Scientist: The target is a bacterial PIN domain-containing protein, possibly just one domain of it: MLTICDTHVLLFWAHEPARLSRRAAAALEQGRAQGQLAIADISLWELALLHERGRLSLPDDVPPALYLRRLLEALRLEVLPITAEIALLSRGPQFRHGDPADRLIGATALQGRRPLISADEKLHAIPELETIW

The starting design is a 90-residue minibinder: GLSPDEMLAILQRYIRLLAPVLAELRREGRDTTEEERALVREAHRDRKALYKMWERIPPSSDDGFKLFKALSRVRHLITEIRKAAARARQ

How does it sit?

Colleague: All structures and binding effects here are computed predictions, not laboratory measurements. The binder's second helix lies along target D61, V62 and R70, and the following loop reaches target R32 and R76. Its third helix covers a hydrophobic patch including target W13, Y67 and L75, then continues to target H15, E16 and S57. Each candidate is compared with the reference, the best design so far.

Scientist: What does Y51W do? That helix 2 tyrosine rests against target V62.

Colleague: It is predicted to strengthen binding, and this candidate becomes the reference. Tryptophan keeps V62 and reaches target Y67, while binder P59 gains target R70. The larger ring probably covers more hydrophobic surface.

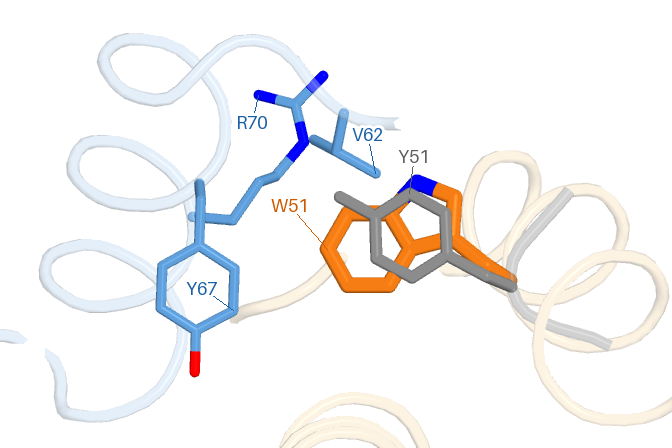
Y51W beside target V62, Y67 and R70, with the old side chain gray, the new one orange and target residues blue. The close-ups each come from a single predicted structure, whose polar contacts are dashed; a bond that most other predictions lack is treated as absent in the text.

Scientist: In helix 3, binder R73 hydrogen-bonds to the target's H15 backbone and touches its P17. What about R73L?

Colleague: Computed binding drops sharply, so arginine stays. Leucine only grazes target A14 and H15, and binder K69 loses target W13. Leucine seems too short here, and its side chain cannot hydrogen-bond.

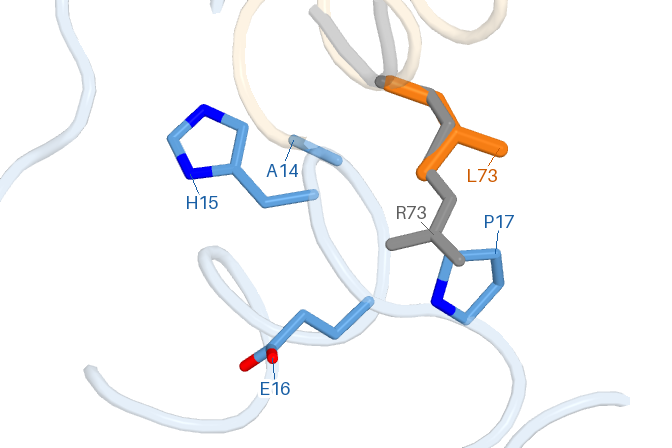
R73L with target A14, H15, E16 and P17.

Scientist: And P59A, where the binder's loop meets target R70 and E73?

Colleague: It ranks worse and is dropped. Alanine keeps only E73, and helix 3 loses contact with target W13, A14 and L58. Such a small side chain may offer too little packing surface.

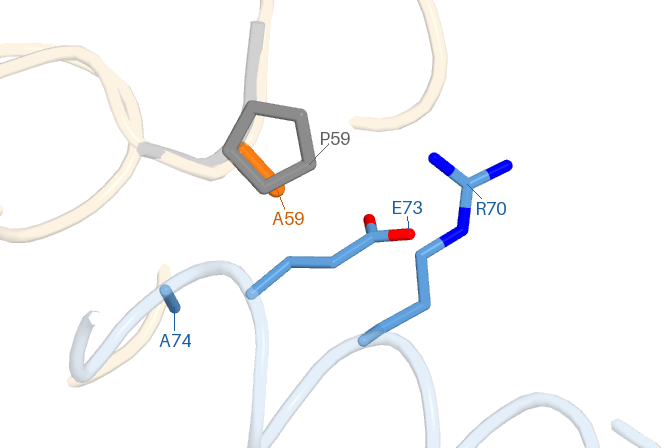
P59A near target R70, E73 and A74.

Scientist: S72A changes a helix 3 serine that touches target A14 and hydrogen-bonds to target Y67. How does it fare?

Colleague: It ranks about the same, so serine remains. Alanine still touches A14 but lacks the hydrogen bond, which suggests that bond contributes little.

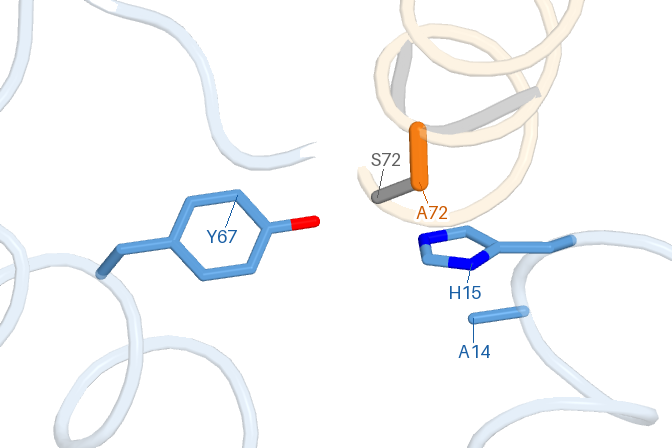
S72A with target A14, H15 and Y67.

Scientist: Binder K48, in helix 2, lies against target D61. What happens with K48R?

Colleague: Computed binding is essentially unchanged, and lysine stays. Arginine adds a salt bridge to D61, whose benefit may be offset by the cost of shedding water.

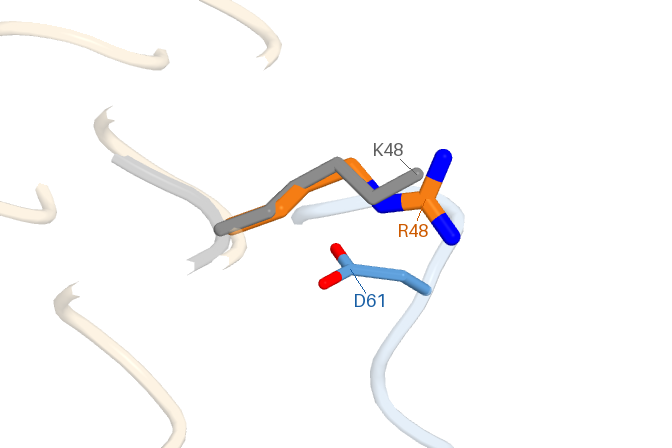
K48R beside target D61.

Scientist: In helix 3, binder H76 nestles against target H15, E16 and S57, hydrogen-bonding to S57. What about H76R?

Colleague: That is a far poorer predicted binder and is set aside. Arginine forms a salt bridge with E16 but loses histidine's packing and its S57 bond, and contacts shift elsewhere. The site probably suits a compact polar ring better than a long charged chain.

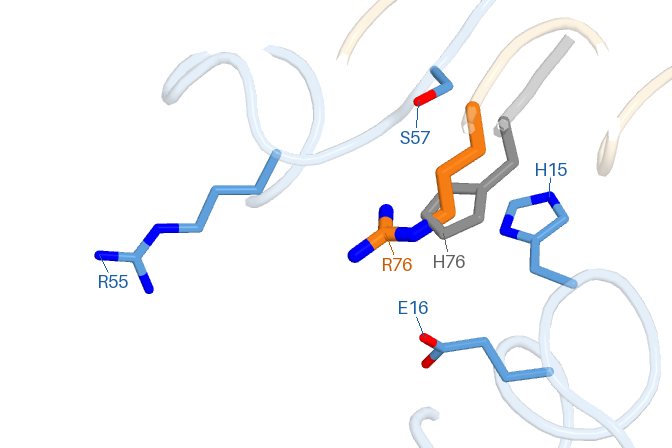
H76R among target H15, E16, R55 and S57.

Scientist: What does K69M do, where binder helix 3 touches target W13?

Colleague: It outperforms the reference in silico and is carried forward with Y51W. Methionine contacts target W13, A14 and L75. Binder H76 gains a hydrogen bond to target E16, while binder S72 loses A14. An uncharged side chain likely fits this hydrophobic patch better.

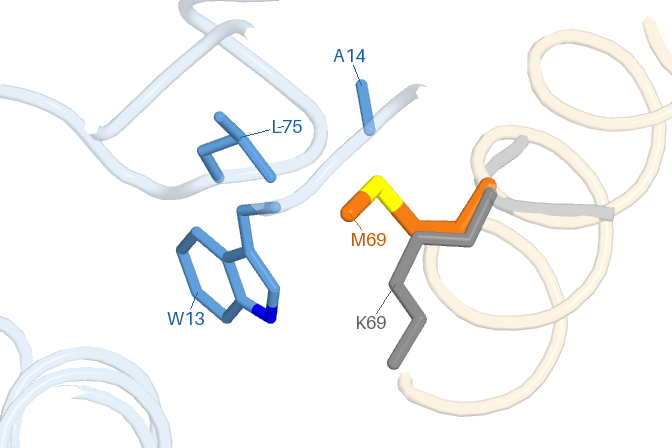
K69M with target W13, A14 and L75.

Scientist: Binder D62, early in helix 3, forms salt bridges with target R32 and R76. How does D62N compare?

Colleague: It ranks level and is not adopted. Asparagine hydrogen-bonds to R32, and binder S60 trades its backbone bond to R76 for simple contact. The negative charge appears dispensable.

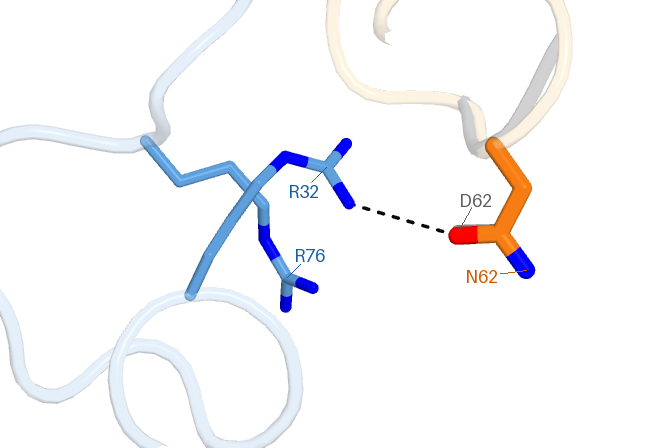
D62N beside target R32 and R76.

Scientist: And S61Y? That binder loop serine has a backbone hydrogen bond with target R32.

Colleague: It is predicted to weaken binding greatly, so serine stays. Tyrosine merely brushes R32, the bond disappears, and binder S60 and D62 lose their polar links to target R76. D62N tolerates losing those R76 links, so I suspect the bulky ring displaces the loop from R32.

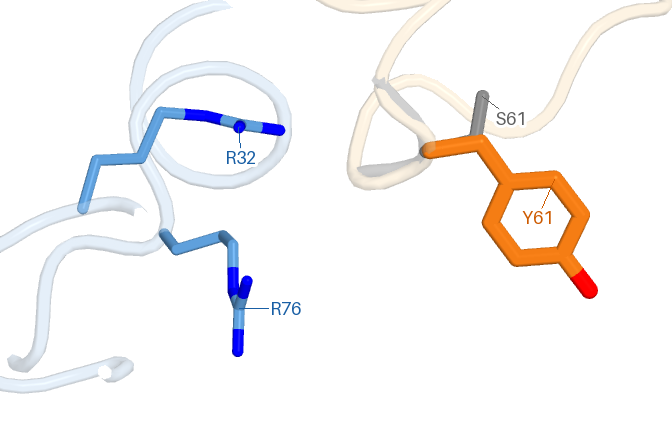
S61Y with target R32 and R76.

Scientist: Binder R73 now leans on target H15 and P17, still bonding to the H15 backbone. What about R73W?

Colleague: It underperforms in silico and is dropped. Tryptophan keeps P17 but loses H15, and binder H76 loses its packing against target E16. Together with R73L, this suggests the site prefers arginine's combination of reach and polarity.

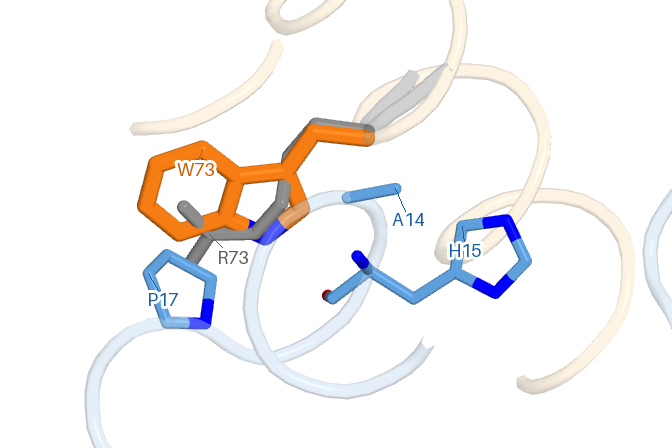
R73W near target A14, H15 and P17.

Scientist: In helix 3, binder R75 touches target L58 and P59 and forms a salt bridge with target D60. What does R75Q do?

Colleague: Computed binding goes up, so it joins Y51W and K69M in the reference. Glutamine keeps only target P59, but helix 2 engages: binder H44 hydrogen-bonds to D60, and binder R47 forms a salt bridge with D60 and touches target P59. The shorter, neutral side chain may leave room for these partners.

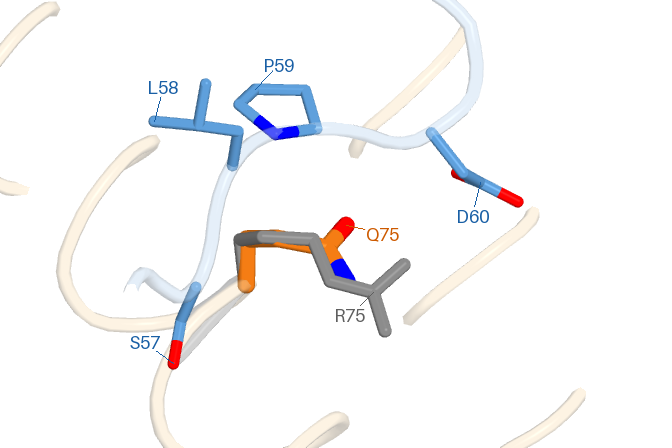
R75Q along target S57, L58, P59 and D60.

Scientist: Further along that helix, binder T79 rests on target S57. And T79G?

Colleague: The ranking hardly moves, and threonine is retained. Glycine scarcely reaches S57. Nearby contacts rearrange, with binder R73 losing its bond to target H15 and binder H76 switching a bond from target E16 to H15. Threonine's contact seems minor.

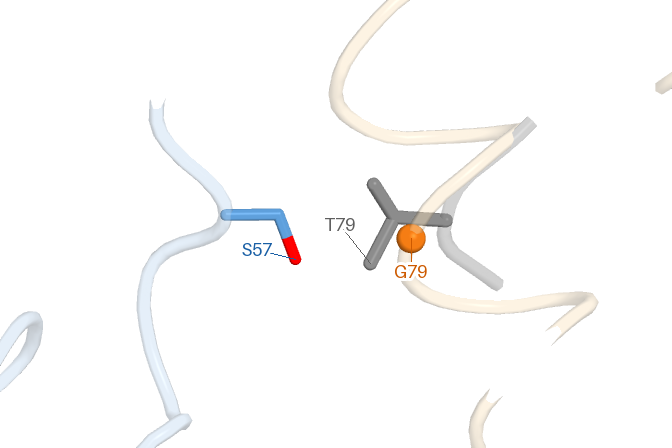
T79G beside target S57.

Scientist: What about M53E, at a binder helix 2 position with no persistent target contact?

Colleague: Predicted binding holds steady, and the reference stands. Glutamate also makes no lasting contact, probably explaining the indifference.

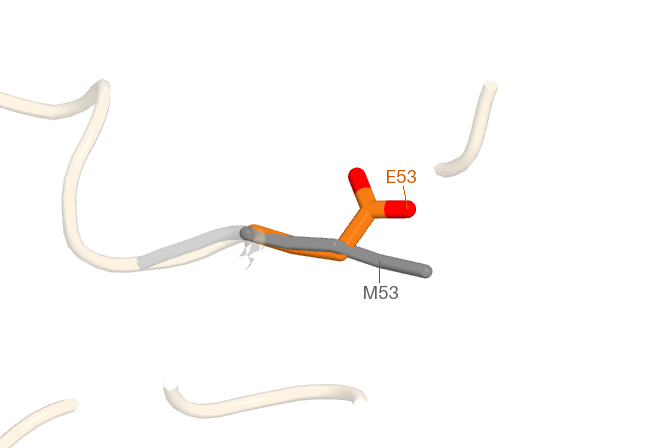
M53E, with no target residue close enough to draw.

Scientist: How does K48Y fare, replacing the binder lysine that lies against target D61?

Colleague: It performs about equally in silico and is not kept. Tyrosine also rests on D61. With lysine, arginine and tyrosine comparable, this position looks permissive.

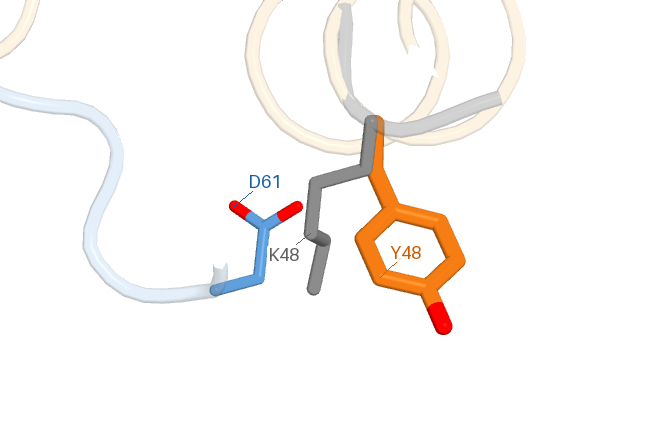
K48Y next to target D61.

Scientist: Binder M69 currently touches target W13 and A14. What happens with M69H?

Colleague: It is a comparable predicted binder, so methionine stays. Histidine keeps both contacts, adds target P17 and hydrogen-bonds to the W13 backbone, while binder R73 loses target H15. Gains and losses may cancel. Histidine is also mostly uncharged, which fits the apparent preference here.

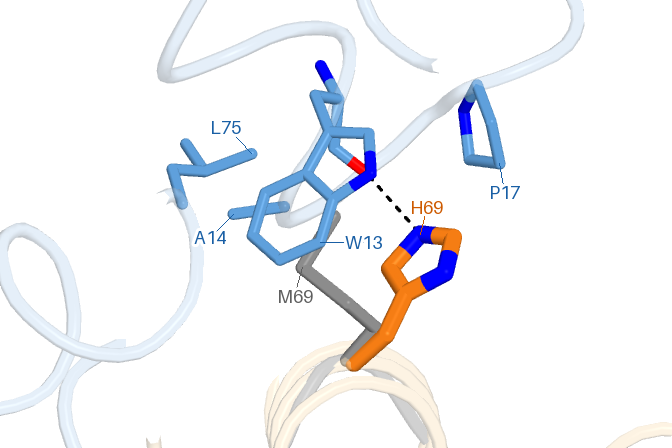
M69H with target W13, A14, P17 and L75.

Scientist: Binder F65, in helix 3, sits against target W13, R32 and L75. What about F65N?

Colleague: It ranks far worse and is discarded. Asparagine touches only target A74, and binder S60 and D62 lose their polar links to target R76. A small polar side chain probably cannot fill the space the aromatic ring occupies.

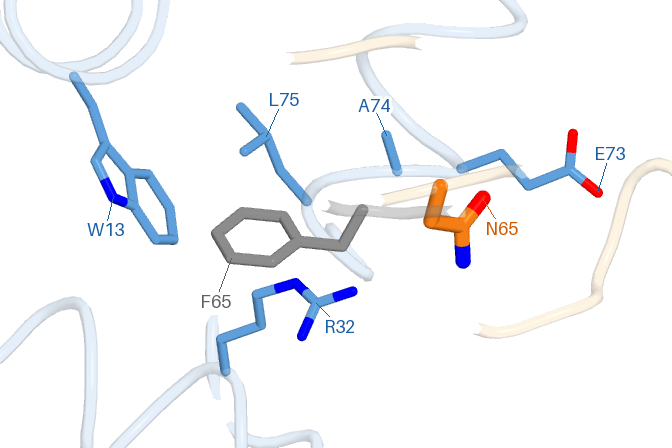
F65N among target W13, R32, E73, A74 and L75.

Scientist: The binder's loop residue P59 now touches only target E73. How does P59K compare?

Colleague: Computed binding is about the same, so proline remains. Lysine lies along target E73 and R70, near R70's like charge. Binder W51 gains contact with R70, and binder E55 forms a salt bridge with it. These may offset the repulsion, and lysine offers packing surface that alanine lacks.

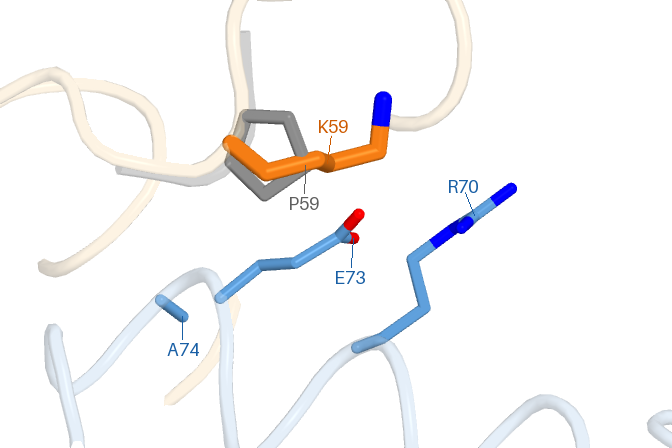
P59K near target R70, E73 and A74.

Scientist: Which design comes out best overall?

Colleague: The one carrying Y51W, K69M and R75Q. It is a far better predicted binder than the start, with a confidently modelled interface: GLSPDEMLAILQRYIRLLAPVLAELRREGRDTTEEERALVREAHRDRKALWKMWERIPPSSDDGFKLFMALSRVQHLITEIRKAAARARQ

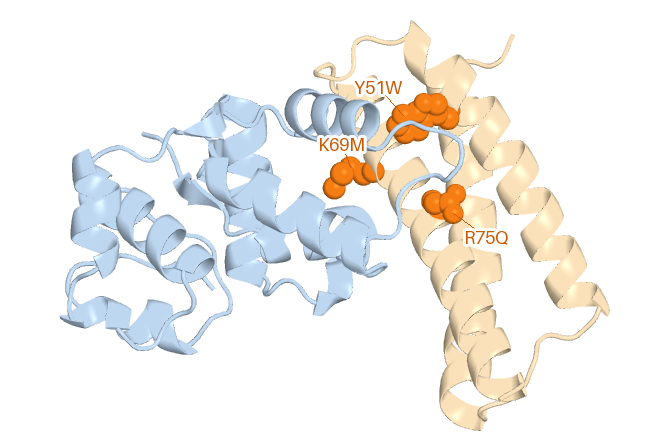
The final complex, with the target pale blue, the binder pale orange and the Y51W, K69M and R75Q side chains as orange spheres.

Scientist: So what does this target want from a binder?

Colleague: The predictions favor a well-covered hydrophobic patch: binder W51 against target V62 and Y67, an aromatic ring at binder 65, and methionine or histidine at 69. Binder F68 and W54 also pack against the target, though no candidate changes them.

Around that patch, they favor binder R73 and H76 beside target H15, a small serine at binder 61 near target R32, and glutamine over arginine at binder 75, apparently freeing target D60 for binder H44 and R47. Binder positions 48, 53, 62, 72 and 79 tolerate the changes tried, and an extra salt bridge does not reliably raise computed binding.

On the binder, the predictions argue against a small polar residue at 65, a bulky ring at 61, alanine at 59, leucine or tryptophan at 73, and arginine at 76.